The target was an ABM domain-containing protein from Pseudomonas, and the sequence used may represent just one domain of it. The site comprised a helical stretch, the strand that follows it and a few loop residues.

Target sequence: MLQKKVVGTLEVLISSIKDLSLESSILACLSRLRAARGCLEYRFTRSHEQPDLWILQSQWASEEDMENHMGCRDLTDLIQLLAKFSRALQFSTRNGGGANAL

The starting binder, an 89-residue minibinder: MKIIRLIKTLKKTLDEILENVPLTLEELFEKVEEILEEFDVEYEYDGGEDVVGRVRYYDKERGLWRTLGIFVYDENDNVVPLFVPPREN

Predicted complex (target, then binder):
Amino acid sequence: MLQKKVVGTLEVLISSIKDLSLESSILACLSRLRAARGCLEYRFTRSHEQPDLWILQSQWASEEDMENHMGCRDLTDLIQLLAKFSRALQFSTRNGGGANAL
Amino acid sequence: MKIIRLIKTLKKTLDEILENVPLTLEELFEKVEEILEEFDVEYEYDGGEDVVGRVRYYDKERGLWRTLGIFVYDENDNVVPLFVPPREN
Repeated sequence: MLQKKVVGTLEVLISSIKDLSLESSILACLSRLRAARGCLEYRFTRSHEQPDLWILQSQWASEEDMENHMGCRDLTDLIQLLAKFSRALQFSTRNGGGANAL
Repeated sequence: MKIIRLIKTLKKTLDEILENVPLTLEELFEKVEEILEEFDVEYEYDGGEDVVGRVRYYDKERGLWRTLGIFVYDENDNVVPLFVPPREN
């Protein structure tokens, strides 16, 4: 059984945002997403250099955990929420290192 | 790899179409399906019953289903694809 950490990155270019309720909604979603099987970390950051670039980054214990996450309704709802306030969305994955315990 | 070429083909074809014409979810999936059939990929659509659709493909080398892309509604209610390329390659 081979286990590799995987990092998922969702980059969002926000078109128009007038208040902080979107950010609060995102943070509430992250709280739920962090409880998912195999989730090692889930972070939301705003790029300092590009203030309308919002970054959601997650780390998973295995590829299978990541793919289960991709089918999670909490993620689908979050992506749809972000898409309604954005002009661009990009998702990518990368290896997050070896299969070592955290 | 075949999936990398598939995604490149999908992006190129859909970018040209979507630049000029907004598509419904059904129309977008039909275009995606045509290309999936050309690449002889085992796929499954778990279509959005409300707002979002997802296409998965079977990765024979890894023995698991992977997300090819998610279809979402942007701020103008146009359906756009969010493709998930395989890791860096």

On the target, the helical stretch presented acidic Glu63 and Glu67, then Met70, Thr76, Ile79, Gln80 and Lys84, while the strand contributed Leu89, Phe91 and Thr93. The binder met this surface with strands and loops. Every structure and outcome described here came from computation, and no affinity was measured.

## Design 1: R66F

R66F, in the binder's third strand, was predicted to bind far more weakly than the starting design. Arg66 had formed a salt bridge with target Glu63 and rested against Glu67. The mutant could not be placed reliably, plausibly because phenylalanine offers no charge to complement this acidic patch.

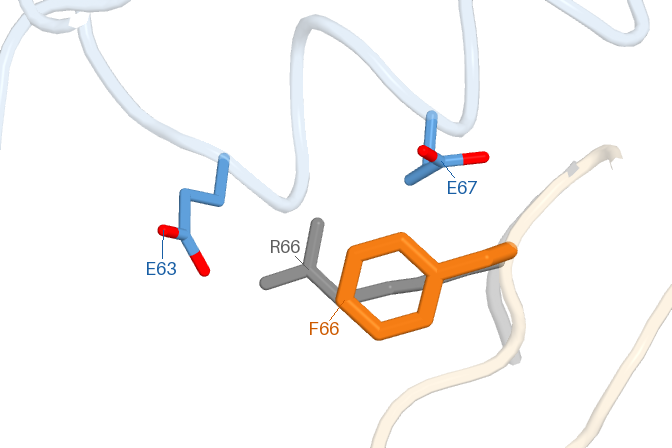
R66F overlaid on the earlier pose near target Glu63 and Glu67, with the old side chain gray, the new one orange and target residues blue. In every panel, a dashed line is a polar contact in that particular model; some don't hold up in repeat predictions, and the text doesn't count them.

## Design 2: Y73D

The third-strand mutation Y73D came out far behind the start in the prediction. Tyr73 had lain against target Gln80 and hydrogen-bonded to it through its backbone, whereas aspartate kept no lasting contact. A new salt bridge from binder Glu49 to target Arg73 apparently did not compensate.

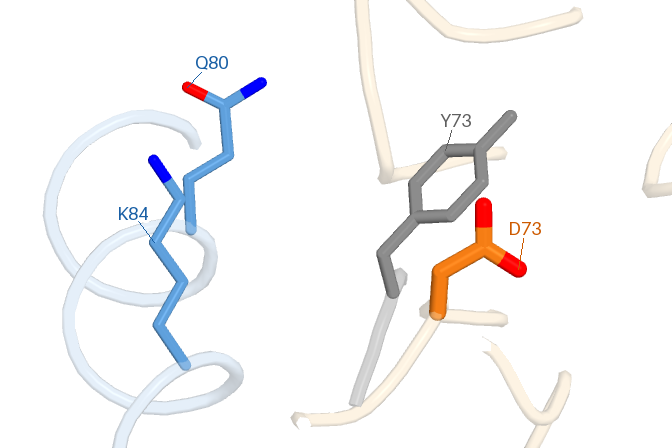
Y73D with target Gln80 and Lys84.

## Design 3: L64N, W65N, E75W

Together, L64N, W65N and E75W made a much poorer predicted binder than the start. The two strand residues had only grazed the target, but loop residue Glu75 had hydrogen-bonded to target Ser15 and shared a backbone bond with Ala83. No dependable complex emerged, and the three effects could not be separated.

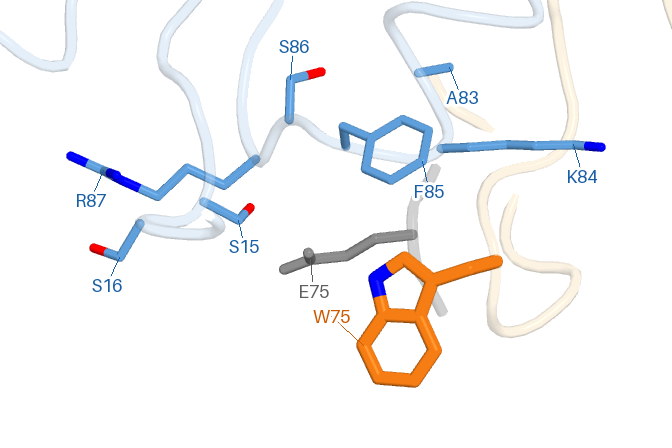
E75W with target Ser15, Ala83 and Lys84.

## Design 4: V84L

With the loop mutation V84L, predicted affinity was lower than at the start. Leucine kept valine's contact with target Phe91 and reached Met70, but binder Arg54 and Thr67 each lost a hydrogen bond, and binder Leu82 left target Leu89. The extra bulk may have disturbed the surrounding fit.

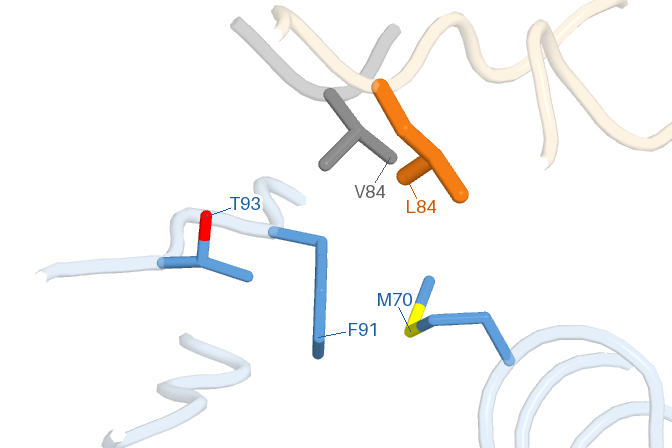
V84L with target Met70, Phe91 and Thr93.

## Design 5: V51L

V51L, in another loop, was predicted to bind more tightly and became the running best. Where valine had leaned on target Gln80, leucine hydrogen-bonded to it through its backbone. Binder Arg54 also gained packing against target Met70, and binder Leu82 a backbone bond to target Gln90. The benefit probably reflected small adjustments across the interface.

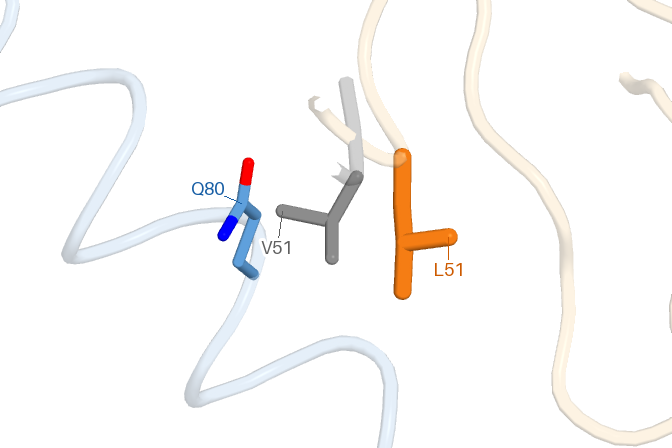
V51L with target Gln80.

## Design 6: L51A, Y73K, E75Q

Combining L51A, Y73K and E75Q left predicted affinity about level with the running best. Ala51 lost the bond to target Gln80, and Lys73 merely brushed target Ala83, as tyrosine now did. Gln75 kept the bond to target Ser15 and added packing and a hydrogen bond at Lys84, so gains and losses may have cancelled.

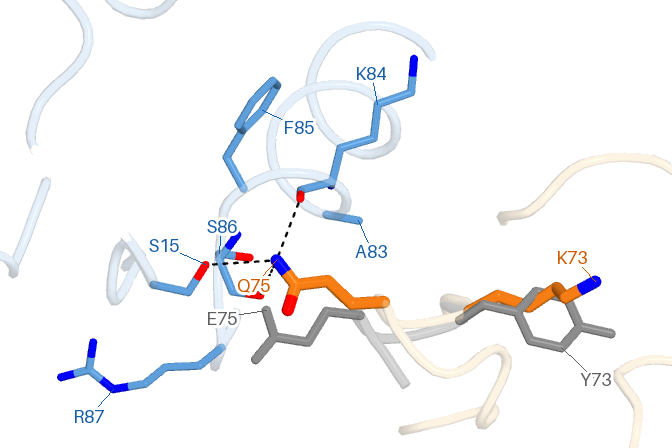
E75Q and Y73K with target Ser15, Ala83 and Lys84.

## Design 7: Y73S

Y73S was predicted to bind about as well as the running best and was not kept. Serine gave up a marginal contact with target Ala83, and binder Glu75 lost its bond to target Ser15. The contrast with Y73D could reflect aspartate's charge, or Tyr73's smaller role after V51L.

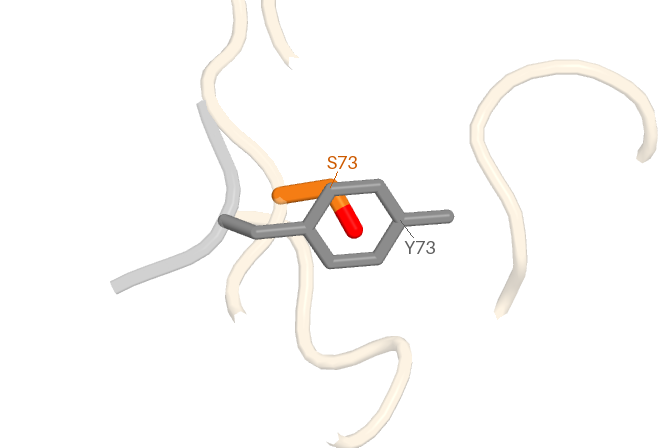
Y73S, with no target residue near enough to show.

## Design 8: W65K

The third-strand mutation W65K came out behind the running best in the prediction. Both side chains only skimmed target Glu67, yet the binder shifted, losing contacts from Asp50, Leu51 and Val52 while gaining others. Tryptophan may have supported the binder's own structure, since its direct contact explains little.

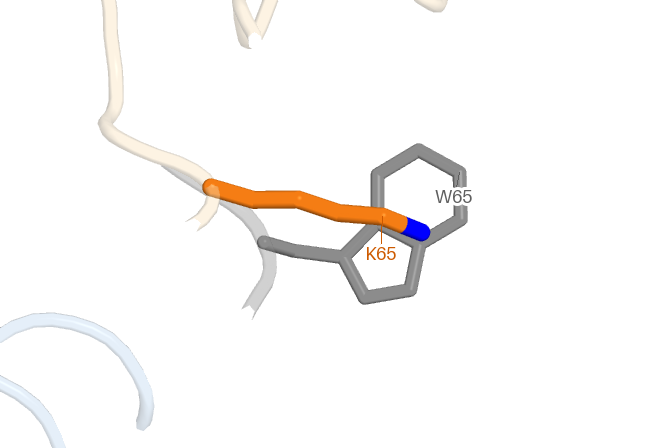
W65K, with no target residue within drawing range.

## Design 9: D50Y, R54S, E75Q

D50Y, R54S and E75Q together were predicted to bind far worse than the running best. Loop residue Asp50 had formed a salt bridge with target Arg73, and Arg54, in the second strand, had hydrogen-bonded to target Thr76 and the Met70 backbone. Removing these polar partners may explain why no convincing pose was found, though neither mutation was tested alone.

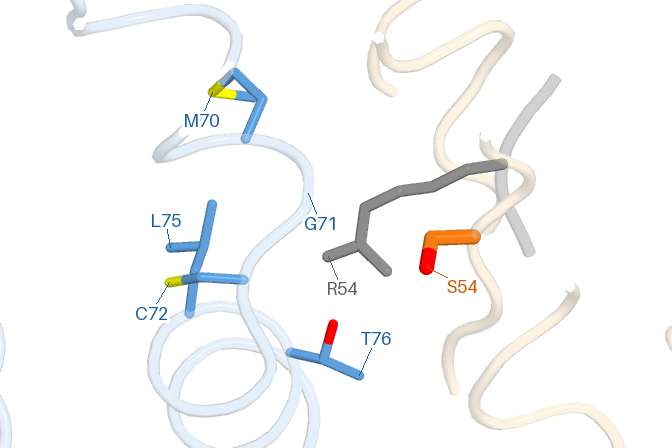
R54S with target Met70, Gly71 and Thr76.

## Design 10: R62L, R66Y, P86Q

Predicted affinity was far lower with R62L, R66Y and P86Q, and the binder's placement was uncertain. Both arginines had formed salt bridges with target Glu63, while Pro86 had scarcely reached target Thr93. As with R66F, losing positive charge opposite the acidic patch was a likely cause.

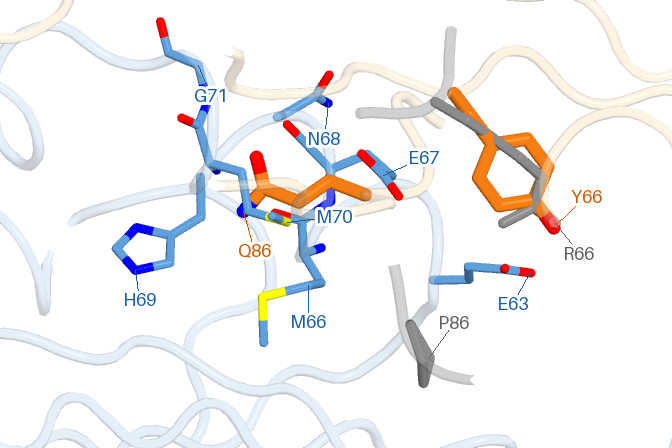
P86Q and R66Y overlaid on the earlier pose, with target Glu63, Glu67 and Met70.

## Design 11: L64V, R66N, L82R

L64V, R66N and L82R gave a much poorer predicted binder, with no trustworthy pose. Leu64 had touched target Glu67, and Arg66 had paired with target Glu63. Leu82, in the fourth strand, had nestled among target Ile79, Leu89 and Phe91, a nonpolar setting ill suited to arginine. Either the lost salt bridge or the misplaced charge could have been decisive.

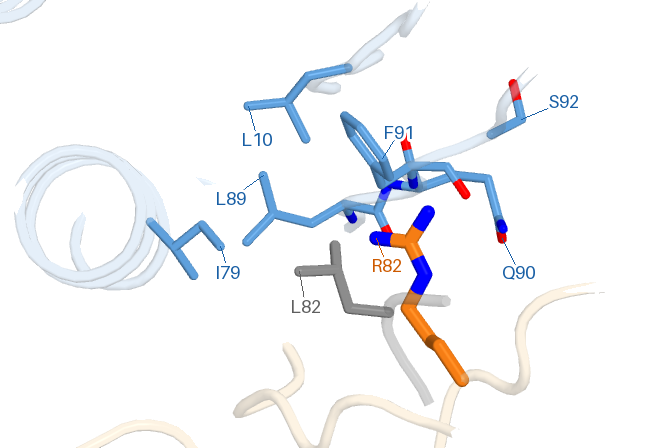
L82R overlaid on the earlier pose, with target Ile79, Leu89 and Phe91.

## Design 12: P22T, E42I, D50R

The loop mutations P22T, E42I and D50R fell far behind in the prediction, leaving the binding mode unresolved. Of the original residues, only Asp50 had steadily engaged the target. Reversing its charge could repel target Arg73, although the other mutations might have affected the binder's fold.

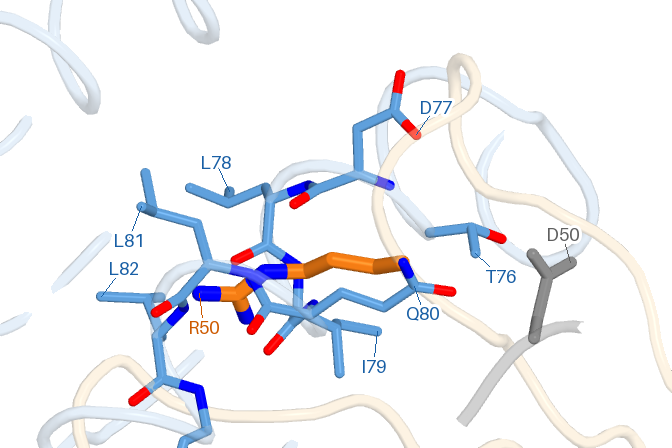
D50R overlaid on the earlier pose, with target Thr76 and Gln80.

## Design 13: I70F

I70F, in the third strand, was predicted to bind better and joined V51L in the running best. Isoleucine had contacted only target Met70, whereas phenylalanine also reached Ile79 and Phe91, probably filling that hydrophobic surface more completely. The binder shifted, and its backbone bond to target Gln80 passed from Leu51 to Tyr73.

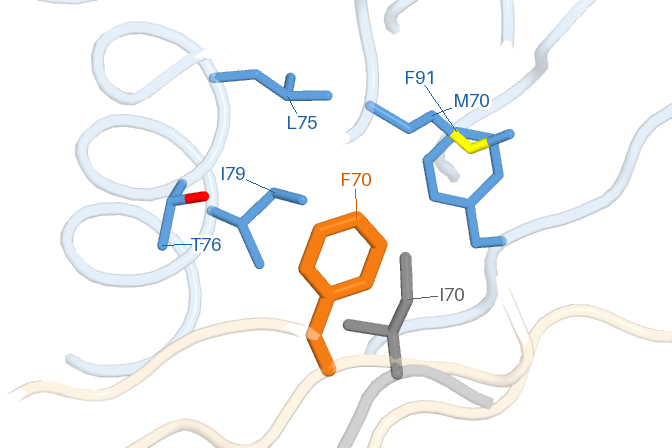
I70F with target Met70, Ile79 and Phe91.

## Design 14: T67Y

On the same strand, T67Y was predicted to bind more weakly than the new running best. Tyrosine kept the backbone bond to target Glu67 and added packing, but lost threonine's side-chain hydrogen bond to that glutamate. Binder Arg54 also rearranged its contacts. The compact hydroxyl side chain seemed the better fit.

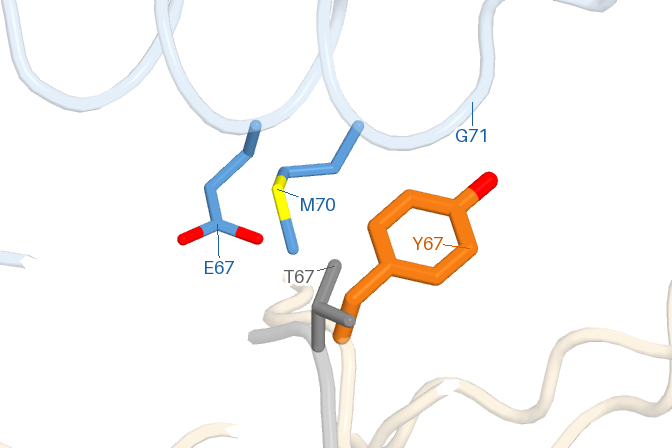
T67Y with target Glu67, Met70 and Gly71.

## Design 15: L64I, G69L, P85N

L64I, G69L and P85N came out ahead in the prediction, and all were carried forward. Position 64 still touched target Glu63, and position 69 still made no stable contact. Loop residue Pro85 had hardly engaged the target strand, but Asn85 formed backbone-to-backbone hydrogen bonds with target Phe91 and Thr93. Replacing proline frees a backbone NH for such pairing, an attractive explanation, although P85N was not tested alone.

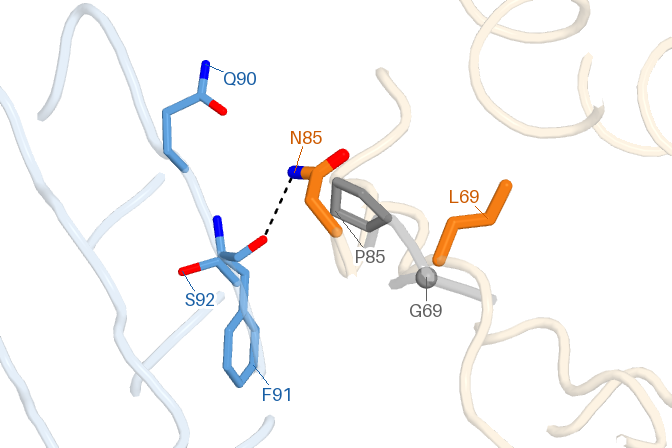
P85N and G69L with target Gln90, Phe91 and Ser92.

## Design 16: L6W, E61D, R87F

With L6W, E61D and R87F, predicted affinity was lower than for the running best. Binder positions 6 and 61 stayed off the interface. Loop residue Arg87 had lain against target Ser92 and paired its backbone with Thr93, whereas phenylalanine touched only target Asn95. Loosening that pairing may have caused the decline.

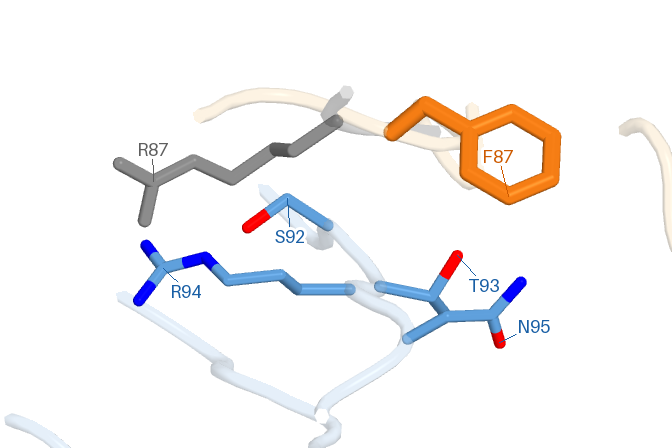
R87F with target Ser92, Thr93 and Asn95.

## Design 17: V41I

The loop mutation V41I left predicted binding essentially unchanged and was not kept. Neither side chain engaged the target, and the loss of binder Asp50's backbone bond to target Arg73 had little apparent cost.

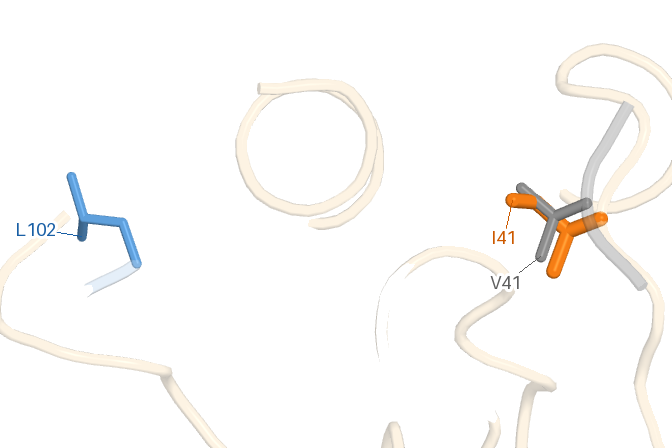
V41I with target Leu102.

## The final design

Design 15 was the best overall. It carried V51L, L64I, G69L, I70F and P85N, and was predicted to bind far more tightly than the start, with a confidently modelled interface.

Final sequence: MKIIRLIKTLKKTLDEILENVPLTLEELFEKVEEILEEFDVEYEYDGGEDLVGRVRYYDKERGIWRTLLFFVYDENDNVVPLFVNPREN

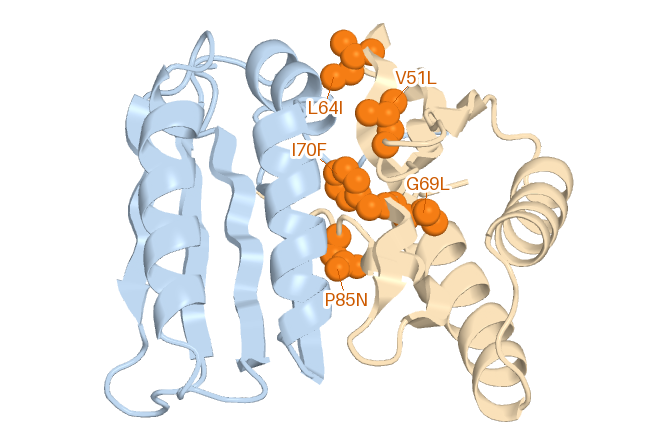
The final complex, with the target pale blue, the binder pale orange and side chains that differ from the start as orange spheres.

## What this target wants

The predictions favored a hydrophobic center with polar edges. At the center, binder Phe70, Leu82 and Val84 covered target Met70, Ile79, Leu89 and Phe91. Size mattered locally: an aromatic ring helped at binder position 70 and leucine at 51, but valine was preferable to leucine at 84.

Opposite target Glu63 and Glu67, the predictions favored arginine at binder position 66, accompanied by Arg62, and a small hydrogen-bonding residue at 67. Along the target strand, they favored backbone pairing through binder Asn85 and Arg87, though that evidence came from combined mutations.

The changes to avoid, by these predictions, were removing the binder's Arg66, placing aspartate at 73 and swapping Trp65 for lysine. Arginine at 50 or 82 was also suspect, but each appeared only alongside other mutations.